# Mutating a minibinder against a fungal SPX domain

The surface we are looking at is mostly helical: a strip of leucines, isoleucines and alanines bordered by charged side chains. It belongs to an SPX domain-containing protein from Dactylonectria estremocensis, and a 63-residue minibinder covers it with two helices. The structures and binding effects here are all model predictions, and experiments might tell a different story.

The target: MHFGTTLHESVYTPWKDKYIDYPKLKSLLRVHPSEDEAKPWTVDDENRFCDEIFNTQLERVAQFQEQHANALKQRIDSALDKLKELATVDPTDDNATPQSGETSASRLRTLQTELDEITNEIRELKKYSNINYTGFLKIVKKHDRKRGDRYKLRPMINRRRTTIAPSLHWLAAS

The starting binder: DDDDDENNPNSLAGLRKRLEKVIDRMFYVSPDGDYDSIEELEEEYKEIKKLLRKALKEKGVIP

Backbone model:
Amino acid sequence: MHFGTTLHESVYTPWKDKYIDYPKLKSLLRVHPSEDEAKPWTVDDENRFCDEIFNTQLERVAQFQEQHANALKQRIDSALDKLKELATVDPTDDNATPQSGETSASRLRTLQTELDEITNEIRELKKYSNINYTGFLKIVKKHDRKRGDRYKLRPMINRRRTTIAPSLHWLAAS
Amino acid sequence: DDDDDENNPNSLAGLRKRLEKVIDRMFYVSPDGDYDSIEELEEEYKEIKKLLRKALKEKGVIP
């Protein structure tokens, strides 16, 4: 299983510190045989793991997803407003804003660059959500196999799928 | 003026409406169900940009 390698190769560099911290979760589980053999798994160990995954990392991921999706929606609205303004330029006004503004062609180029950046970040945000959800599923699978004889966490991650990997319909009002 | 008719898909207003919809659908794509592939949406986006540039050029807004 190459999740750590996949994460490294798939990370969107500007967000490198916002993803699931899979190594920390693995460390808390003590999944390596030498770690497990040295100490029994206690209620305190379970509580530390659950607190880190559900109250720290899941919350961080969900908050970033929501905040970034909302910021992208605002950039879209702004870009579309600028496009509307550009489309209303009167072509019979031969001297529109020669001294104080960009040419209409330059404004269109700037606007299309912004729209391209927006669509790229939408794609990266969807990949971000999938990476994190996959990571959380994999770590709770490890927990349930090794530590979960009486208590399974996979159903809890499944219930939070829309928080971790939302349809943006849930995050953006528009 | 025909450029303000959102119901005409080839007008400037119609093209802006189509652009907003395709970008919004890129946001909305759900892994569970109503799925347009992101690749199909990106192709539609590129076509709408091309048509929009053409329409602005024909109107004289850009050279």

Each mutant makes three mutations to the best design so far. Mutated residues are always the binder's, and the residues they touch are the target's.

## R16→K, Y45→A, L56→M

We begin with R16, which lies against target L83 and K84, and L56, against A87 and L108. Y45 covers target L115 and T119 and hydrogen-bonds to D116.

Predicted affinity decreases. The binder sits differently, with K16 at target M156, M56 at L108 and Q112, and A45 only grazing the surface. Losing the tyrosine's ring and hydroxyl is a plausible cause, though the three mutations cannot be separated.

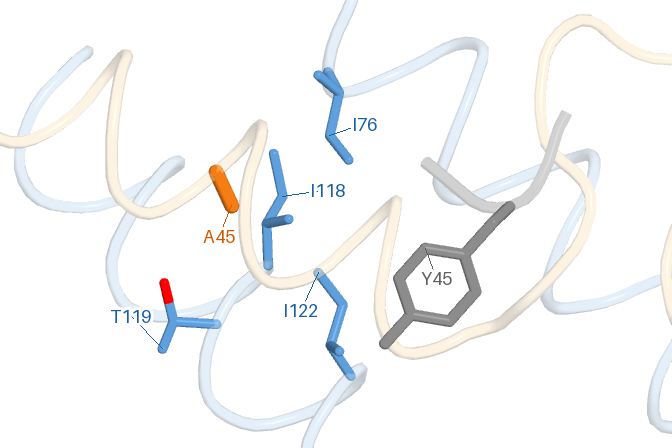
Y45→A near target I76, T119 and I122, with the old binder overlaid on the new pose, the old side chain gray, the new one orange and target residues blue. Here and below, any dashes link polar atoms that lie close in one sampled model; the text goes by what most predictions agree on, which may be fewer bonds.

## L19→P, F27→W, Y28→L

L19 rests on target L80, while F27 nestles among A69, L72, K73, I76 and I122. Y28 has no lasting contact.

This mutant is predicted to bind far worse, and it has no reliable placement on the target. Proline probably disrupts the first helix, and tryptophan may crowd the space that phenylalanine fills.

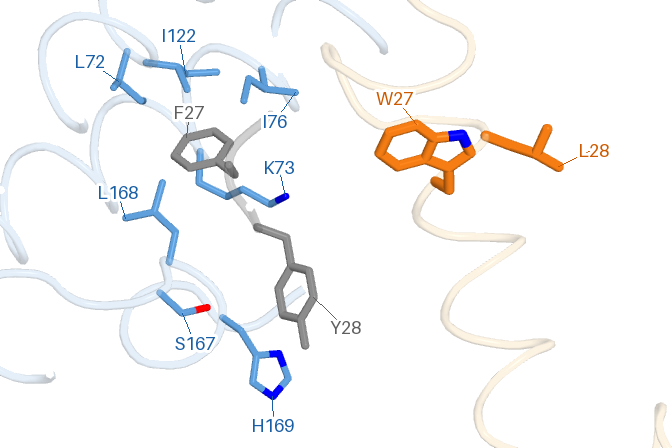
F27→W and Y28→L overlaid on the earlier pose, near target L72, K73, I76 and I122.

## I23→L, S30→D, K49→S

Here I23 touches target I76, S30 sits in a loop without a steady partner, and K49 forms a salt bridge with target D116.

The mutant comes out ahead in the prediction and becomes the best design so far, so all three mutations carry forward. L23 keeps the I76 contact, D30 reaches target L168, and the backbone of S49 hydrogen-bonds to Q112. Binder R53 also settles against target L108. These additions may outweigh the lost salt bridge, but no single mutation can take the credit.

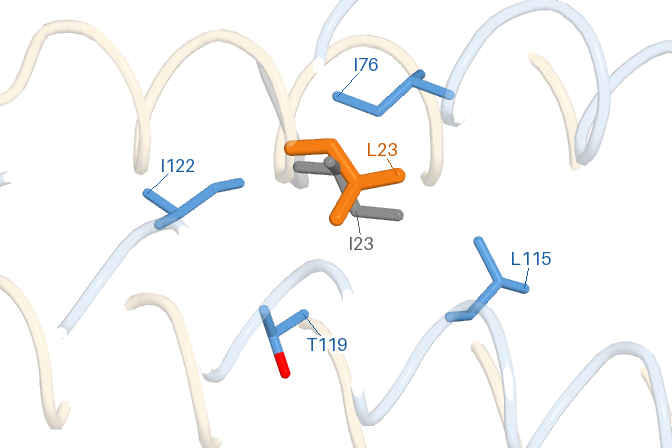
I23→L beside target I76, L115, T119 and I122.

## L12→R, F27→M, I62→M

L12 meets target A87, and I62 meets S104 and A105. F27 now lies among target A69, L72, K73, I122 and W170.

Predicted affinity decreases sharply, and the binder shifts. R12 hardly reaches A87, M62 keeps only A105, and M27 trades K73 and W170 for I76. Loosening the nonpolar contacts in several places at once may be what moves it.

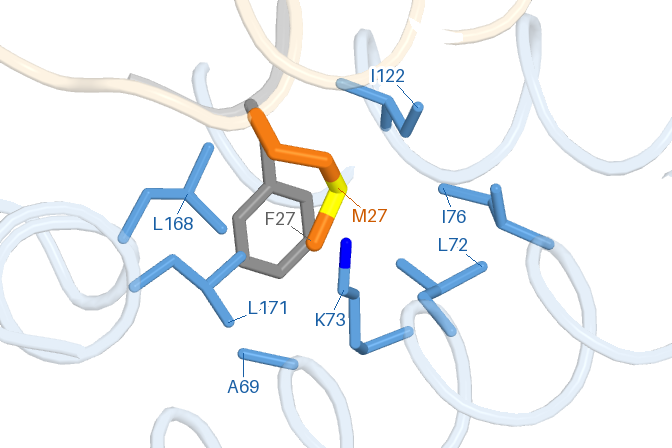
F27→M among target A69, L72, K73, I76 and I122.

## E42→Y, L52→Y, L56→M

On the second helix, E42 pairs with target R123, L52 touches L83, and L56 touches A87 and L108.

The combination is predicted to be neutral, and we keep the previous design. Y42 exchanges the salt bridge for contact with target T119. Y52 adds L108 and a hydrogen bond to the L83 backbone, and M56 adds L86. This face seems to have room for larger residues, and M56 alone is unlikely to explain the first mutant's setback.

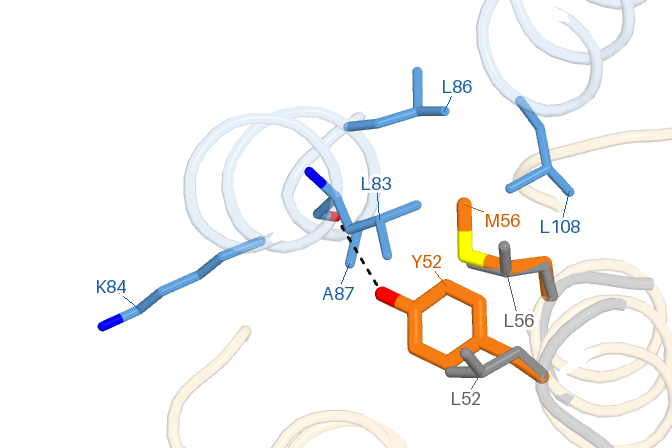
L52→Y and L56→M near target L83, L86, A87 and L108.

## M26→I, P31→A, V61→P

M26 spans target T119 and I122. In the loops, P31 brushes target L168 and V61 leans on L86.

By the score, this mutant is greatly inferior. The binder shifts, I26 holds only I122, and neither A31 nor P61 keeps a steady contact. Isoleucine, shorter and branched near the backbone, may lack methionine's reach, though the loop changes could matter too.

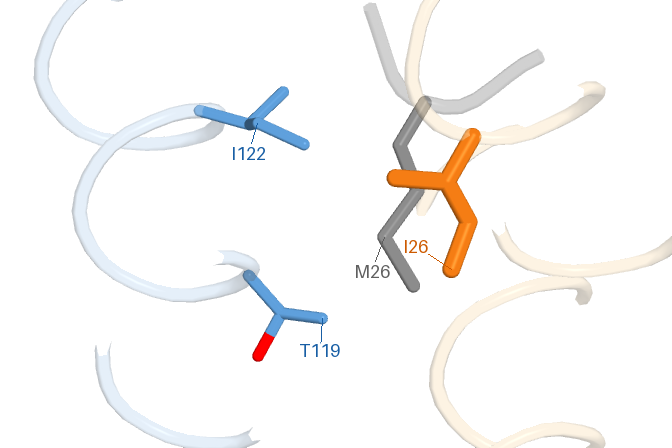
M26→I beside target T119 and I122.

## M26→V, D34→E, L56→H

Again we change M26, on target T119 and I122, and L56, on A87 and L108. D34 has no regular partner.

The prediction puts this mutant far behind, with no trustworthy arrangement of the complex. Valine shares isoleucine's branching and is shorter still, while histidine brings a polar ring to a nonpolar patch. Either could be responsible.

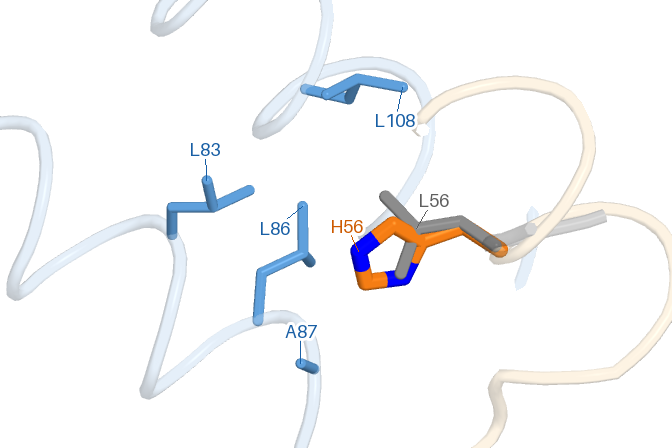
L56→H overlaid on the earlier pose, near target L83, L86, A87 and L108.

## L19→Q, L23→V, I38→M

L19 and L23 sit a turn apart, on target L80 and I76 respectively. I38 rests against target K126.

These mutations are predicted to be strongly deleterious, and the binder's position becomes uncertain. A polar amide at 19 and a smaller side chain at 23 probably weaken neighbouring parts of the same hydrophobic seam.

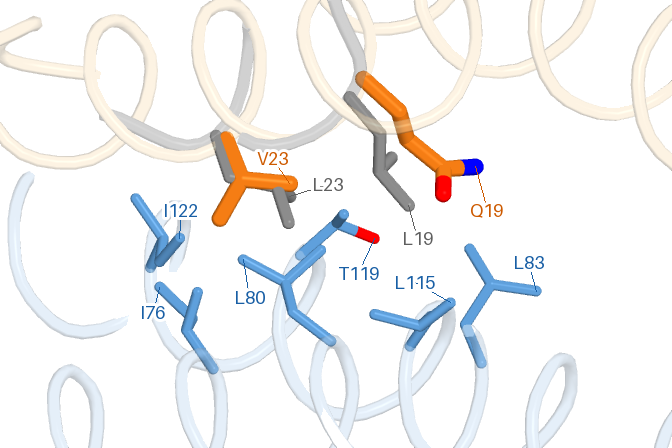
L19→Q and L23→V overlaid on the earlier pose, near target I76, L80 and L115.

## L23→V, V29→Y, K59→F

L23 contacts target I76, and K59 only skims A87 and P91. V29 lies against target K126 and hydrogen-bonds to it through its own backbone.

Predicted affinity falls steeply, and no dependable pose emerges. Valine at 23 is common to this mutant and the previous one, suggesting that it is too small, although we never see it alone.

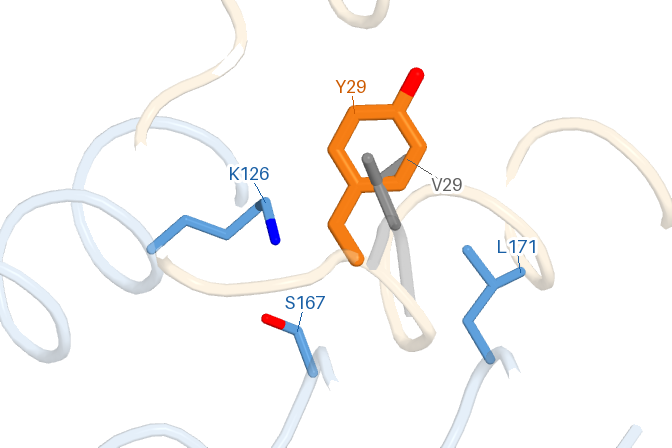
V29→Y overlaid on the earlier pose, near target K126, S167 and L171.

## R16→W, V29→Y, R53→L

R16 lies on target L83 and K84, close to the lysine's like charge. V29 contacts target K126, and R53 contacts L108.

The mutant comes out far behind in the prediction. All three new side chains keep the same neighbours, so the contacts explain little of the drop. The backbone hydrogen bonds from binder positions 29 and 49 do disappear, and removing two arginines may also matter on an already acidic binder.

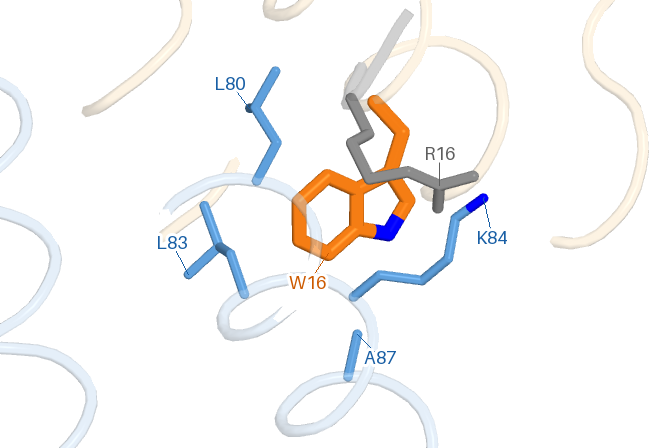
R16→W near target L80, L83, K84 and A87.

## D2→E, V29→A, S49→L

D2 has no stable contact. V29 touches target K126 and bonds to it through the backbone, as S49 bonds to Q112.

Predicted affinity is essentially unchanged, so nothing carries forward. E2 stays free, L49 rests against Q112 without the hydrogen bond, and A29 keeps only its backbone bond to K126. The valine side chain appears dispensable.

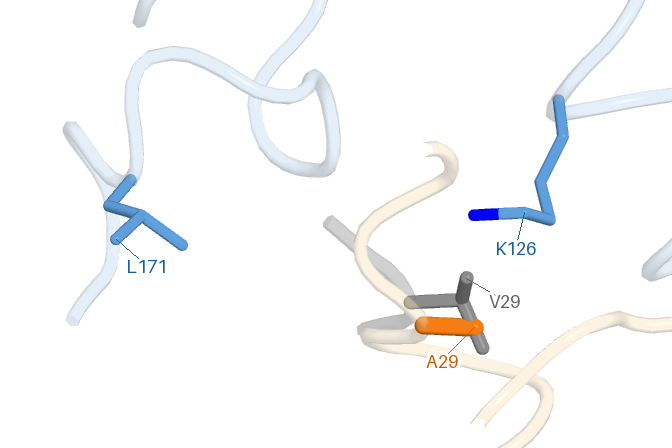
V29→A near target K126 and L171.

## L19→F, F27→E, G60→D

L19 covers target L80, F27 occupies its site around L72 and I122, and G60 just brushes P91.

This one is predicted to bind much worse, with no convincing placement. Glutamate at 27 would bury a charge among mostly nonpolar residues, a likely penalty that leaves the effect of F19 unclear.

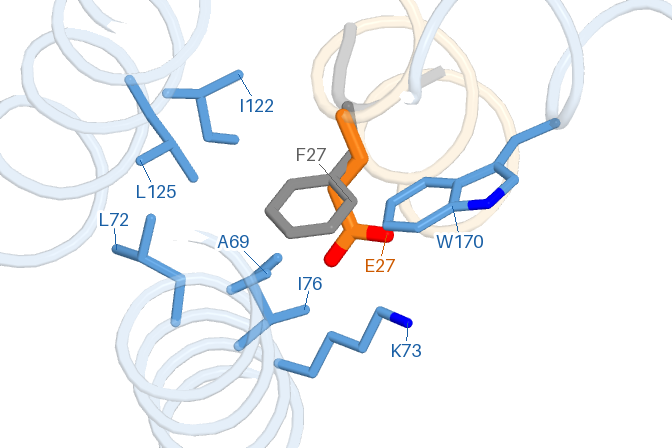
F27→E overlaid on the earlier pose, among target A69, L72, I76, I122 and W170.

## D2→H, L23→F, L56→F

D2 is again without a partner, while L23 touches target I76 and L56 touches A87 and L108.

The score is about level, and the previous design stays. F23 extends to target L115, I118, T119 and I122, and F56 adds L83 and L86. Meanwhile, binder Y45 loses target T119 and binder L52 loses L83. The rings may be taking over surface from their neighbours, leaving little net benefit.

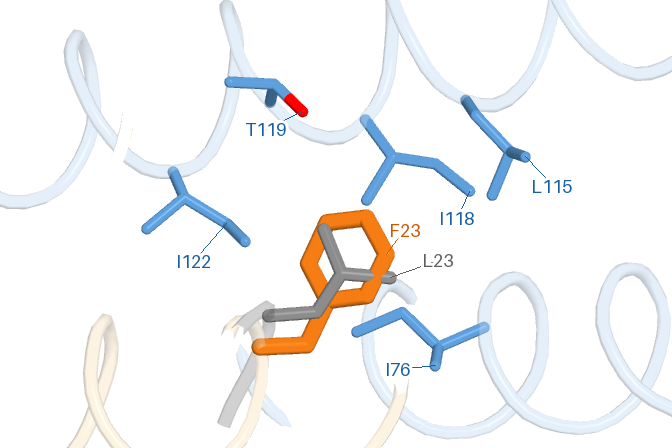
L23→F among target I76, L115, I118, T119 and I122.

## L19→E, L52→I, R53→E

These three residues lie on target leucines: L19 on L80, L52 on L83 and R53 on L108.

The set is predicted to be highly deleterious, and the binder cannot be placed with confidence. Two new carboxylates beside leucines are the likely problem, since they would give up water without an obvious charged partner.

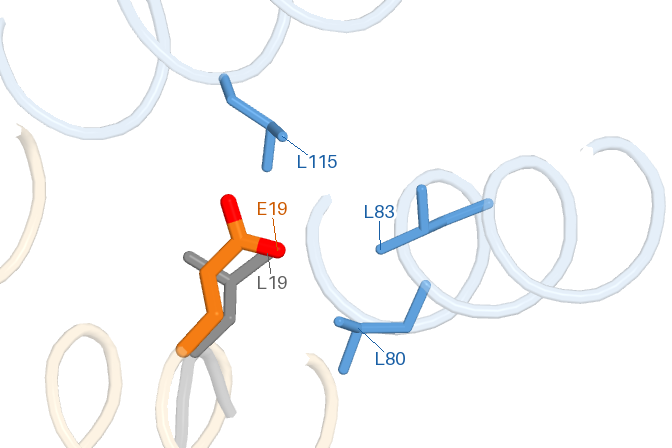
L19→E overlaid on the earlier pose, near target L80, L83 and L115.

## M26→Y, F27→L, V29→A

We return to M26 on target T119 and I122, F27 around L72 and I122, and V29 at K126.

The mutant comes out neither ahead nor behind in the prediction and is not kept. Y26 retains both partners and adds hydrogen bonds to the T119 backbone and to K126. L27 keeps all of phenylalanine's neighbours except W170, and A29 scarcely touches K126. Leucine may suffice at 27, or gains at 26 may mask a loss.

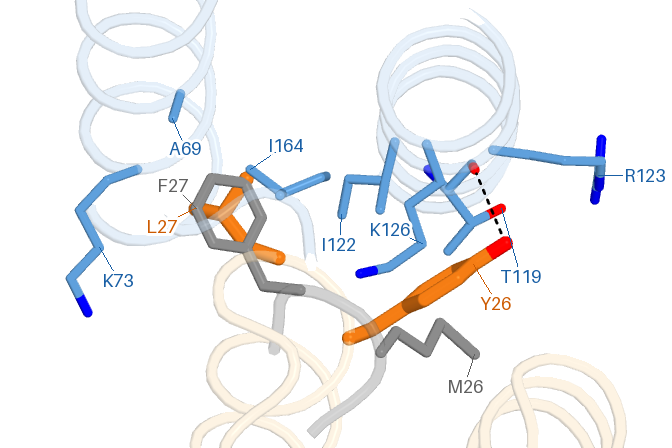
M26→Y and F27→L near target A69, K73, T119, I122 and K126.

## D24→Y, V29→H, P63→H

D24, paired with target K73 in the starting design, now has no steady contact. V29 touches and hydrogen-bonds to target K126, and P63 grazes A105.

Predicted affinity increases, and all three mutations enter the best design so far. Y24 lies across target K73 and I76 and hydrogen-bonds to D77. H29 keeps the backbone bond to K126, while H63 still only grazes A105. Binder E20 is also no longer close to the like-charged target D77. Tyrosine is the likeliest contributor, offering a ring to the nonpolar strip and a hydroxyl to its edge, but it is never tested alone.

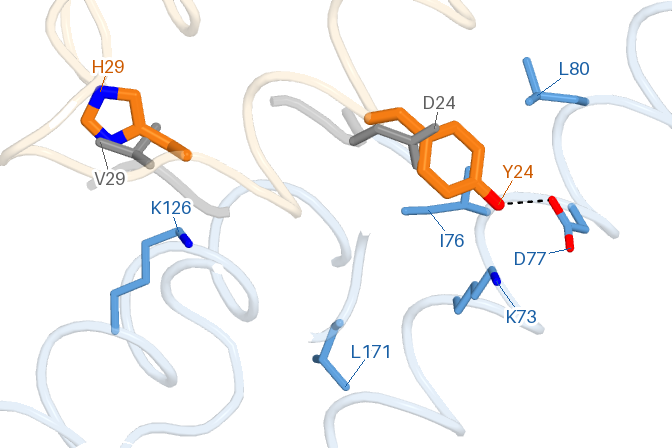
D24→Y and V29→H near target K73, I76, D77 and K126.

## P31→N, Y35→F, L52→I

In this design, neither P31 nor Y35 holds a steady contact, and L52 rests on target L83.

The changes are predicted to be neutral and are left out. N31 and F35 remain unengaged, and I52 keeps L83. Elsewhere, binder R16 gains a salt bridge with target D81, while binder L56 loses A87. Isoleucine's acceptability here points toward the glutamates in the earlier mutant containing L52→I.

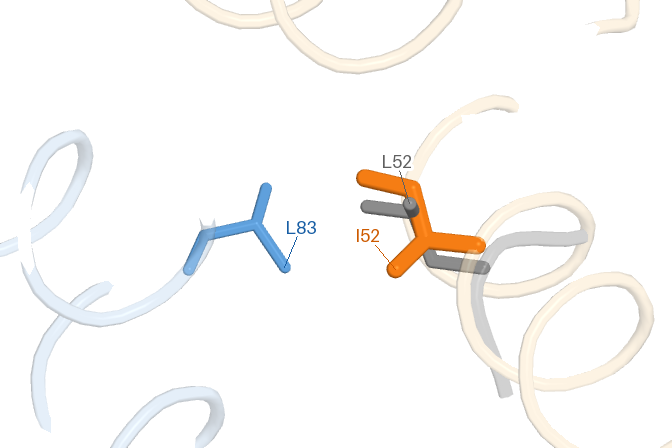
L52→I beside target L83.

## The resulting design and the target's preferences

The best design overall carries I23→L, D24→Y, V29→H, S30→D, K49→S and P63→H. It is predicted to bind better than the starting design, with a confidently modelled interface.

Its sequence: DDDDDENNPNSLAGLRKRLEKVLYRMFYHDPDGDYDSIEELEEEYKEISKLLRKALKEKGVIH

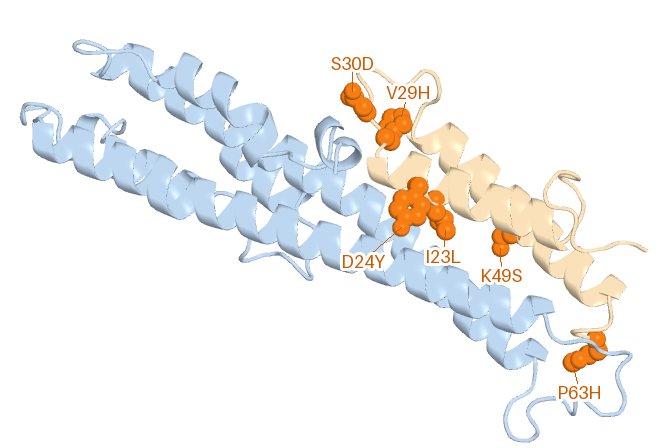
The whole final complex, with the target pale blue, the binder pale orange and side chains that differ from the start as orange spheres.

So what does this target want? The predictions favor a nonpolar face on the binder's first helix, with L19 on target L80, leucine or phenylalanine at 23 on I76, methionine or tyrosine at 26 on T119 and I122, and phenylalanine or perhaps leucine at 27 by L72. On the second helix, they favor Y45 over target L115 and D116, and sizeable hydrophobic residues at 52 and 56 against L83, A87 and L108.

At the edges, the favored design has polar partners: Y24 for target D77, the backbone of 29 for K126, D30 for H169, D32 for R161, E42 for R123, and S49 and R53 for Q112.

The predictions argue against charges or proline in the nonpolar face, valine at 23, valine or isoleucine at 26, and tyrosine at 29. Every mutant replacing L19 also falls far behind, as do both that replace R53. Because the mutations come in threes, each of these preferences remains an inference.